The surface that the binder covered on this target, a CarD-like/TRCF RNAP-interacting domain-containing protein, had two parts. One was made of strands and loops bearing methionine, histidine, proline and tyrosine side chains, and the other of helices rich in charged residues.

Target sequence: MFSIGEHIIHPGQGVCTVMGYEDAPSPMIILEAKHGHAKTRMMYPVAQQDRLHTCISREVAERLLDDYDEIEVDPFTERNSSLEETYFKKQLKYGAPQTIRVAKTMRQRIRDAEAQDKKPSSYYTRVLKEAHRRALEELAVALECTEDDIEERLAQIDPSFN

The binder was a nanobody (VHH) of 123 residues, with this starting sequence: QLQLQESGPGLVKPSETLSLTCTVSGGSVIDINYFWSWIRQPPGKGLEWIGHIFYGLSLTYNPSLENRVTISVDTSKNQFSLKLSSVTAADTAVYYCARHDDLNADPLDFDYRGQGTLVTVSS

Modelled complex:
Amino acid sequence: MFSIGEHIIHPGQGVCTVMGYEDAPSPMIILEAKHGHAKTRMMYPVAQQDRLHTCISREVAERLLDDYDEIEVDPFTERNSSLEETYFKKQLKYGAPQTIRVAKTMRQRIRDAEAQDKKPSSYYTRVLKEAHRRALEELAVALECTEDDIEERLAQIDPSFN
Amino acid sequence: QLQLQESGPGLVKPSETLSLTCTVSGGSVIDINYFWSWIRQPPGKGLEWIGHIFYGLSLTYNPSLENRVTISVDTSKNQFSLKLSSVTAADTAVYYCARHDDLNADPLDFDYRGQGTLVTVSS
């Protein structure tokens, strides 16, 4: 079981904090997700807790930032853009480093389309926004700093990150 | 192709439990990419989000209703359900089930919704 106050990755929300446990109607983990000023309280069954995992460590977070340029974009393509979007949304469920890789991939596809004077697929922006949000949240927790601190640091590493 | 259909009693007595079921066809109630939501619209008012279930496991409720709400799923029938306890006249509304893209933070910005069912709380 996770400790109260521990940070975990929820596949639907990204970073959550364990707030406690309740028996209603079965054992449930009480989770809280924070998006800007908004807080969302969730209940997750204890019986399925093996589908959750903790945020990455400080050491892993530092390594990901130090090796950011080595993170390869995902070459996956699919003729049906809805199936392509579904693939990338699935990758977001795992947390870092997948969220970072998806964000890099979406930015590159947007840049590639614009370089060819084409309109980027609308899903690129939707998926990028969520991948970016999830990556910043997890890195900030792991490095014990603000999301603004992470965004500033990533802008130094990759000026196109914004 | 995706269809959502609400079912349940249209009349509920005060202090009793409102119970509705949403039958999903053309999609899966346990699809990891979607939240499956209950929303309502009281007469002459805007939409109010009640809560949702994610992947058949994770429950999220509107804080103003959370002490009275239970959302559940029956994966074998591809259905999800709402129970709202201790109802009053204020709970009279058109109730909708809806699918909401998990990338969208606005719980009222759904992509598919049922036709709705009026539930009247009256003696």

Residues are numbered sequentially along each chain, without an antibody numbering scheme. All structures and effects on binding described here were computed, not measured in a laboratory. Each variant was made from the best design so far and compared with it.

## Variant 1: S58L

S58L replaced a small polar serine in the binder's CDR2 loop with leucine. The serine had no assignable contacts, because the starting design could not be placed reliably on the target. Predicted binding with S58L worsened. The variant's placement was also uncertain, so contacts offered no explanation.

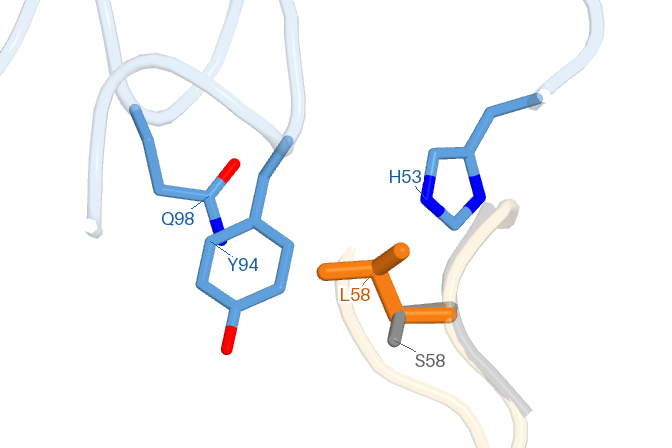
S58L near target H53, Y94 and Q98, with the old binder laid onto the new pose, the old side chain gray, the new one orange and target residues blue. The close-ups each come from a single predicted structure, whose polar contacts are dashed; some don't hold up in repeat predictions, and the text doesn't count them.

## Variant 2: L59T

L59T exchanged the next CDR2 residue, a leucine with equally uncertain partners, for the smaller, more polar threonine. Per the model, binding moved downward relative to the starting design. No dependable pose emerged to show why.

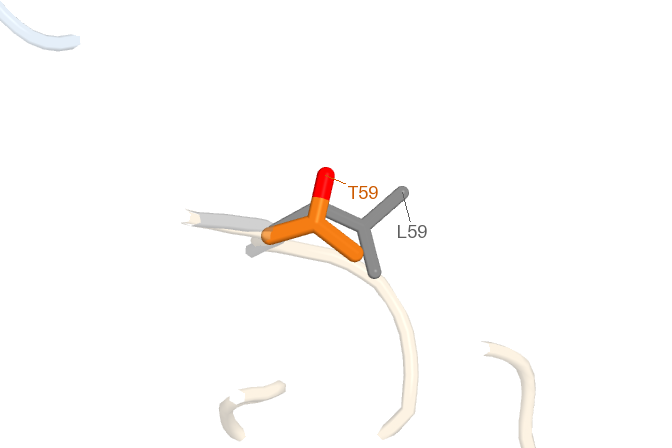
L59T, with the old binder laid onto the new pose and no target residue near enough to draw.

## Variant 3: L59W

L59W put a bulky tryptophan in place of the same leucine. The modelled complex seemed more loosely bound, and the starting design stayed in place. Contacts again could not be assigned, although losses with both a smaller and a larger residue suggested that leucine suited this position.

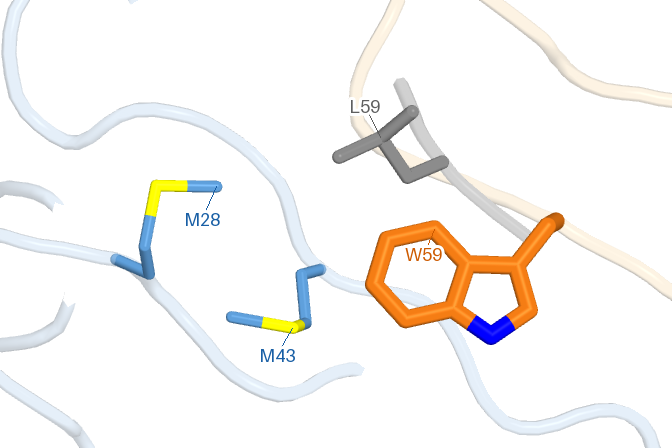
L59W, shown with target M28 and M43.

## Variant 4: I32D

I32D replaced a hydrophobic CDR1 isoleucine, whose contacts were unknown, with negatively charged aspartate. Predicted binding improved greatly, and this variant became the best design so far.

The binder now had a well-defined pose, in which D32 made a backbone hydrogen bond with target K93. That bond alone hardly explained so large a gain. Aspartate probably suited this lysine-rich helix better than a greasy side chain did.

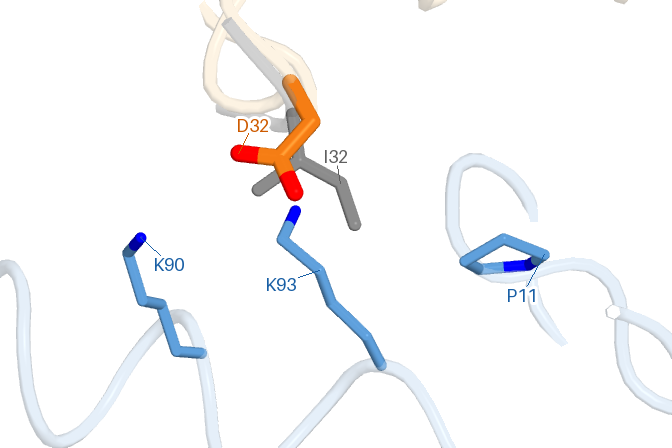
I32D, shown with target P11, K90 and K93.

## Variant 5: D101N

D101N turned a CDR3 aspartate, which formed a salt bridge with target K89, into its neutral amide. Per the model, binding moved downward, and D101 was retained. The asparagine still lay against K89 and hydrogen-bonded to it. Since the two side chains are nearly the same shape, the missing charge was the likely cost.

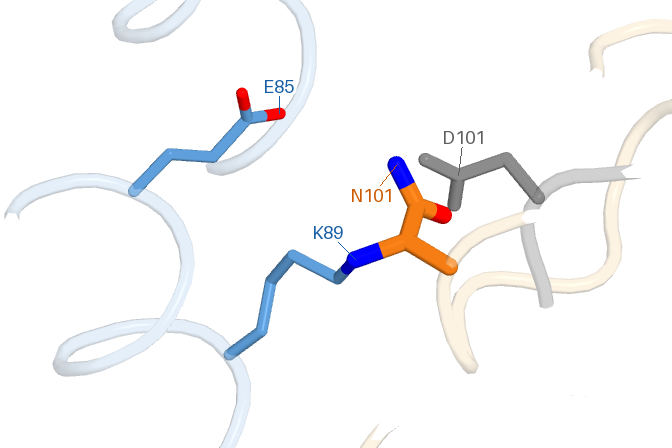
D101N, shown with target E85 and K89.

## Variant 6: L103D

L103D placed an aspartate in CDR3, where leucine had rested against target K89 and E130. The predicted complex seemed far more loosely bound, and the replacement was dropped.

The binder could no longer be positioned with confidence. Charged residues have nonpolar carbon stems, which the leucine probably covered. Aspartate would do that poorly and would also bring a negative charge close to target E130.

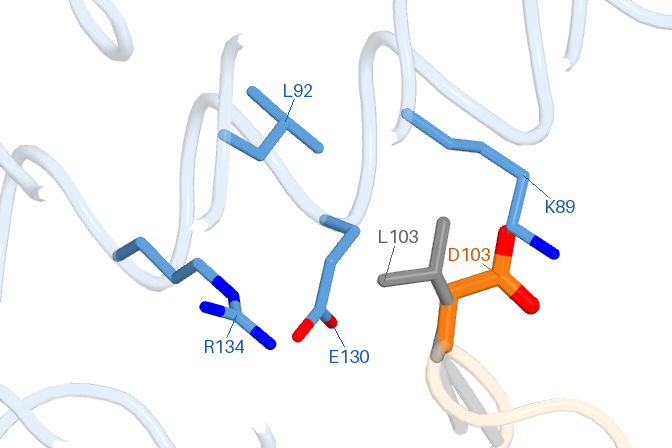
L103D, with the variant laid onto the earlier design's pose beside target K89, L92, E130 and R134.

## Variant 7: L57Y

L57Y enlarged a CDR2 leucine that sat against target Y44, P45 and Q48. Computed binding worsened, so the leucine stayed. The tyrosine still touched P45 and Q48 but missed Y44, and binder S58 lost its packing against target H10. The larger ring may have nudged this stretch of the loop out of place.

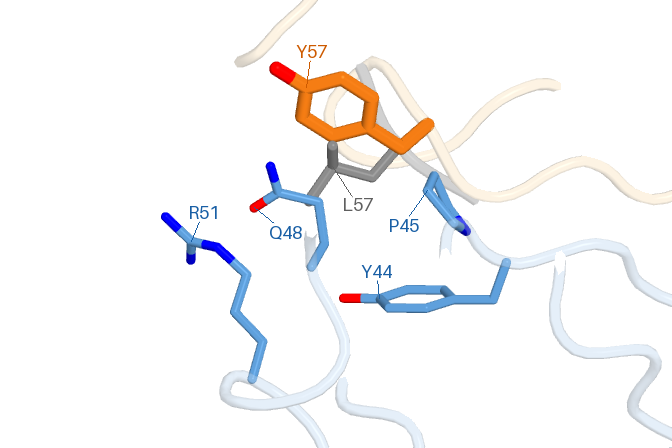
L57Y, shown with target Y44, P45, Q48 and R51.

## Variant 8: D32Q

D32Q put a longer, neutral glutamine in place of the CDR1 aspartate that had a backbone hydrogen bond with target K93. Per the model, binding moved downward, and D32 was kept.

The backbone bond survived, but two CDR2 packing contacts disappeared: binder S58 with target H10, and binder T60 with target T40. With both isoleucine and glutamine ranking below aspartate, this position appeared to favor a short acidic side chain.

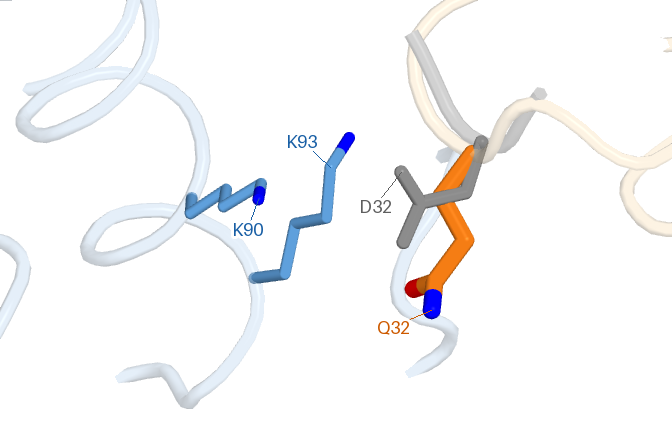
D32Q, shown with target K90 and K93.

## Variant 9: F54Y

F54Y added a hydroxyl to a CDR2 phenylalanine that lay on target H10, P11 and G12. The modelled complex seemed more tightly bound, and F54Y was carried forward with I32D.

The tyrosine preserved that packing and added a hydrogen bond to target K93. The gain probably came from letting one side chain engage both parts of the site without giving up the fit of the ring.

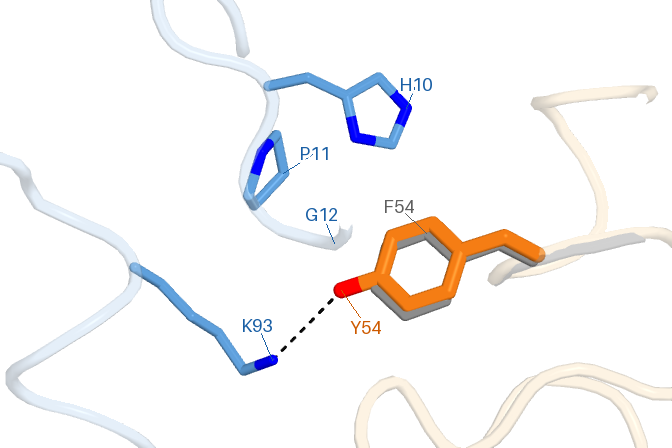
F54Y, shown with target H10, P11, G12 and K93.

## Variant 10: S58I

S58I introduced a branched hydrophobic residue in CDR2, where serine now hydrogen-bonded to target H10 and nestled against H10 and Y44. Predicted binding worsened sharply, and the serine stayed. The variant had no reliable pose. Isoleucine cannot make a side-chain hydrogen bond, and it may also have crowded the two target rings.

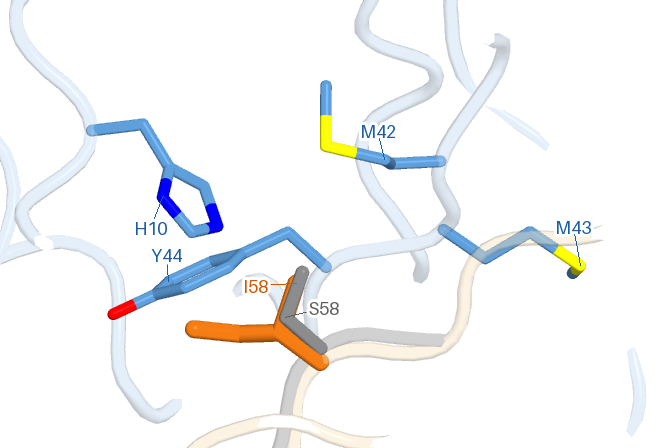
S58I, shown with target H10, M42, M43 and Y44.

## Variant 11: S58G

S58G removed the side chain of that same serine beside target H10 and Y44. Per the model, binding moved steeply downward, and the replacement was discarded.

The pose was again uncertain. Crowding could not explain a loss with glycine, although added flexibility might. Leucine, isoleucine and glycine all lack serine's hydroxyl, so the simplest inference was that this position needed a small hydrogen-bonding side chain.

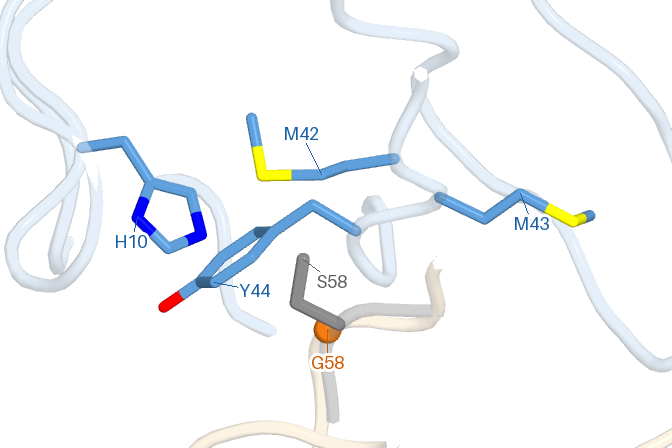
S58G, shown with target H10, M42, M43 and Y44.

## Variant 12: F35M

F35M substituted flexible methionine for a CDR1 phenylalanine that only grazed target G12 and Q13. The computed complex seemed more loosely bound, and F35 remained. Methionine brushed the same residues, so the contacts did not explain the loss. The rigid ring may have helped support the binder's own loops.

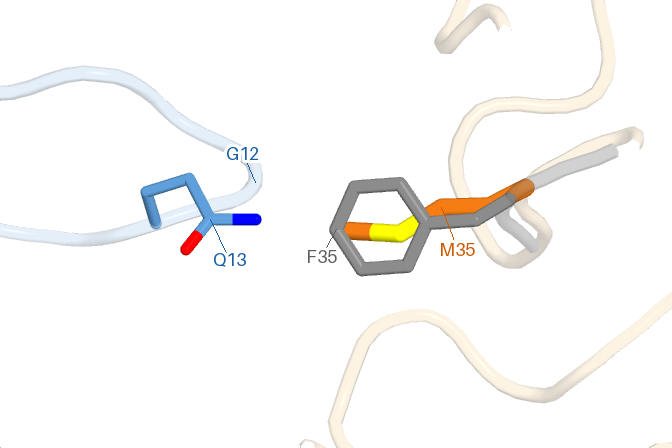
F35M, shown with target G12 and Q13.

## Variant 13: A105H

A105H put histidine in place of a CDR3 alanine that made only glancing contact with target H35. Predicted binding improved, and A105H joined I32D and F54Y in the best design so far.

The histidine lay against target H35, E130 and R133 and hydrogen-bonded to the latter two. Its ring can both donate and accept hydrogen bonds, which probably suited this pairing of an acidic and a basic residue. Elsewhere, binder L103 gained contact with target R126, while binder D101 came near the like charge of target E85, a possible cost that was apparently outweighed.

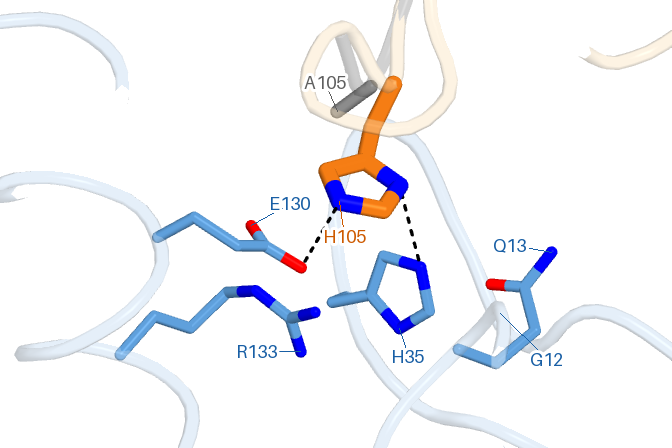
A105H, shown with target G12, Q13, H35, E130 and R133.

## Variant 14: F35Y

F35Y added a hydroxyl to the CDR1 phenylalanine, which by now rested on target G12. Per the model, binding moved neither clearly up nor down, and F35 was kept.

The tyrosine hydrogen-bonded to the backbone of G12 and to target Q13, while binder S58 lost its packing with target Y44. The new bonds may only have repaid that loss and the cost of taking polar groups out of water.

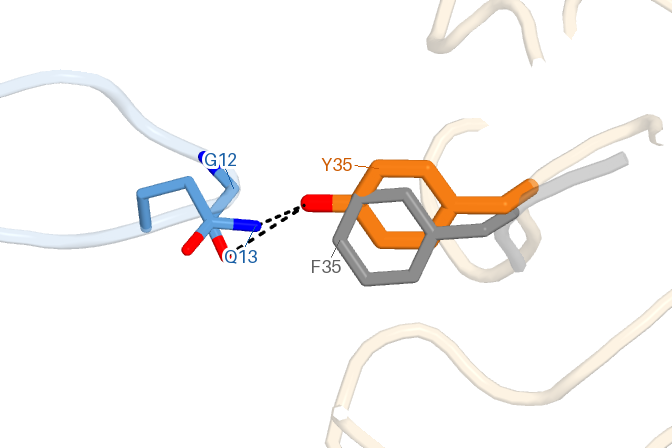
F35Y, shown with target G12 and Q13.

## Variant 15: L57A

L57A shortened the CDR2 leucine that touched target Y44, P45 and Q48. The predicted complex seemed about as tightly bound, and the replacement was not carried forward.

Alanine still reached Y44 and P45 but not Q48, and binder Y55 gained a backbone hydrogen bond with target R51. Together with L57Y, this suggested that keeping contact with Y44 mattered more here than bulk.

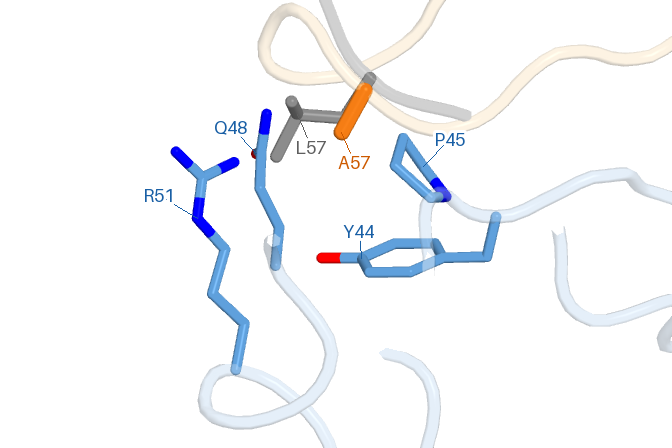
L57A, shown with target Y44, P45, Q48 and R51.

## Variant 16: Y55G

Y55G removed the ring of a CDR2 tyrosine that leaned on target R51. Computed binding improved, and the replacement was added to the best design so far.

Glycine made no lasting contact with the target, but other binder residues gained some. D32 formed a salt bridge with target K93, L57 reached target R51, and H105 settled against target Q13. Removing the ring, or freeing the backbone, probably let the binder seat itself better.

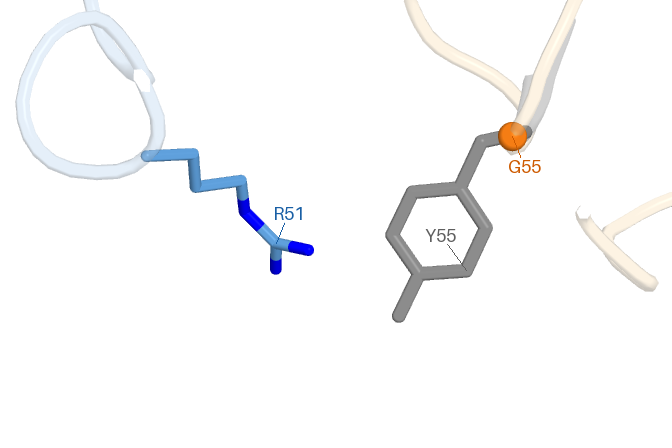
Y55G, shown with target R51.

## Variant 17: N33D

N33D placed a negative charge in CDR1, where asparagine lay against target K89 and hydrogen-bonded to it. Per the model, binding stayed roughly level, and N33 was retained. The aspartate made only a backbone hydrogen bond with K89 and formed no salt bridge. Any general attraction to the lysines may simply have offset the lost packing.

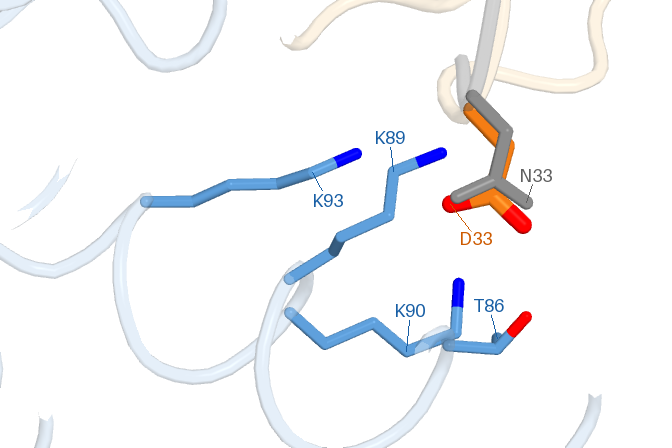
N33D, shown with target T86, K89, K90 and K93.

## The best design overall

The best design was variant 16, which combined I32D, F54Y, Y55G and A105H. It had a confidently modelled interface and was predicted to bind far better than the starting design.

Final sequence: QLQLQESGPGLVKPSETLSLTCTVSGGSVIDDNYFWSWIRQPPGKGLEWIGHIYGGLSLTYNPSLENRVTISVDTSKNQFSLKLSSVTAADTAVYYCARHDDLNHDPLDFDYRGQGTLVTVSS

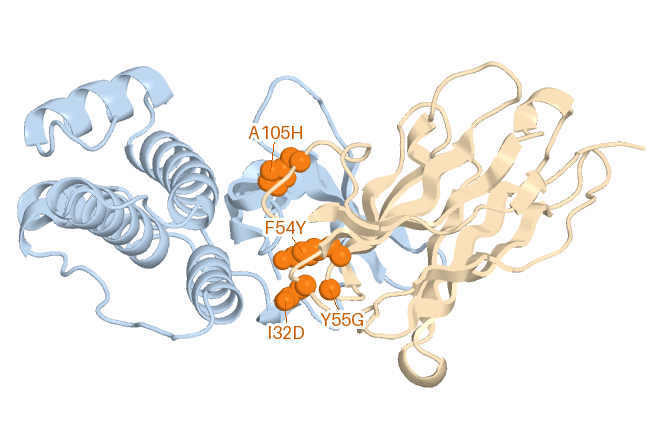
The whole final complex, with the target pale blue, the binder pale orange and the side chains that differ from the start as orange spheres.

## What this target wanted from a binder

On the helical side, the predictions favored acidic residues placed to pair with the target's lysines: binder D32 with K93, D101 with K89, and D102, which was never varied, with both. They also favored a hydrophobic leucine at binder position 103, against target K89, R126, V127 and E130, and a histidine at 105 that hydrogen-bonded to target E130 and R133.

Along the strands and loops, they favored tyrosine at binder position 54, covering target H10, P11 and G12 while reaching K93, and serine at 58, bonded to H10. Binder L59 packed against target M43 and paired with it backbone to backbone, followed by the unvaried binder residues T60 and Y61 on target M42 and M43. Glycine was preferred to tyrosine at binder position 55, leucine or alanine served at 57, and an aromatic ring suited 35.

The predictions argued against neutralizing binder D32 or D101, enlarging L57 to tyrosine, removing the ring at 35, or exchanging L59 for threonine or tryptophan. They argued most strongly against giving up the binder's S58 or putting an acidic residue in place of its L103.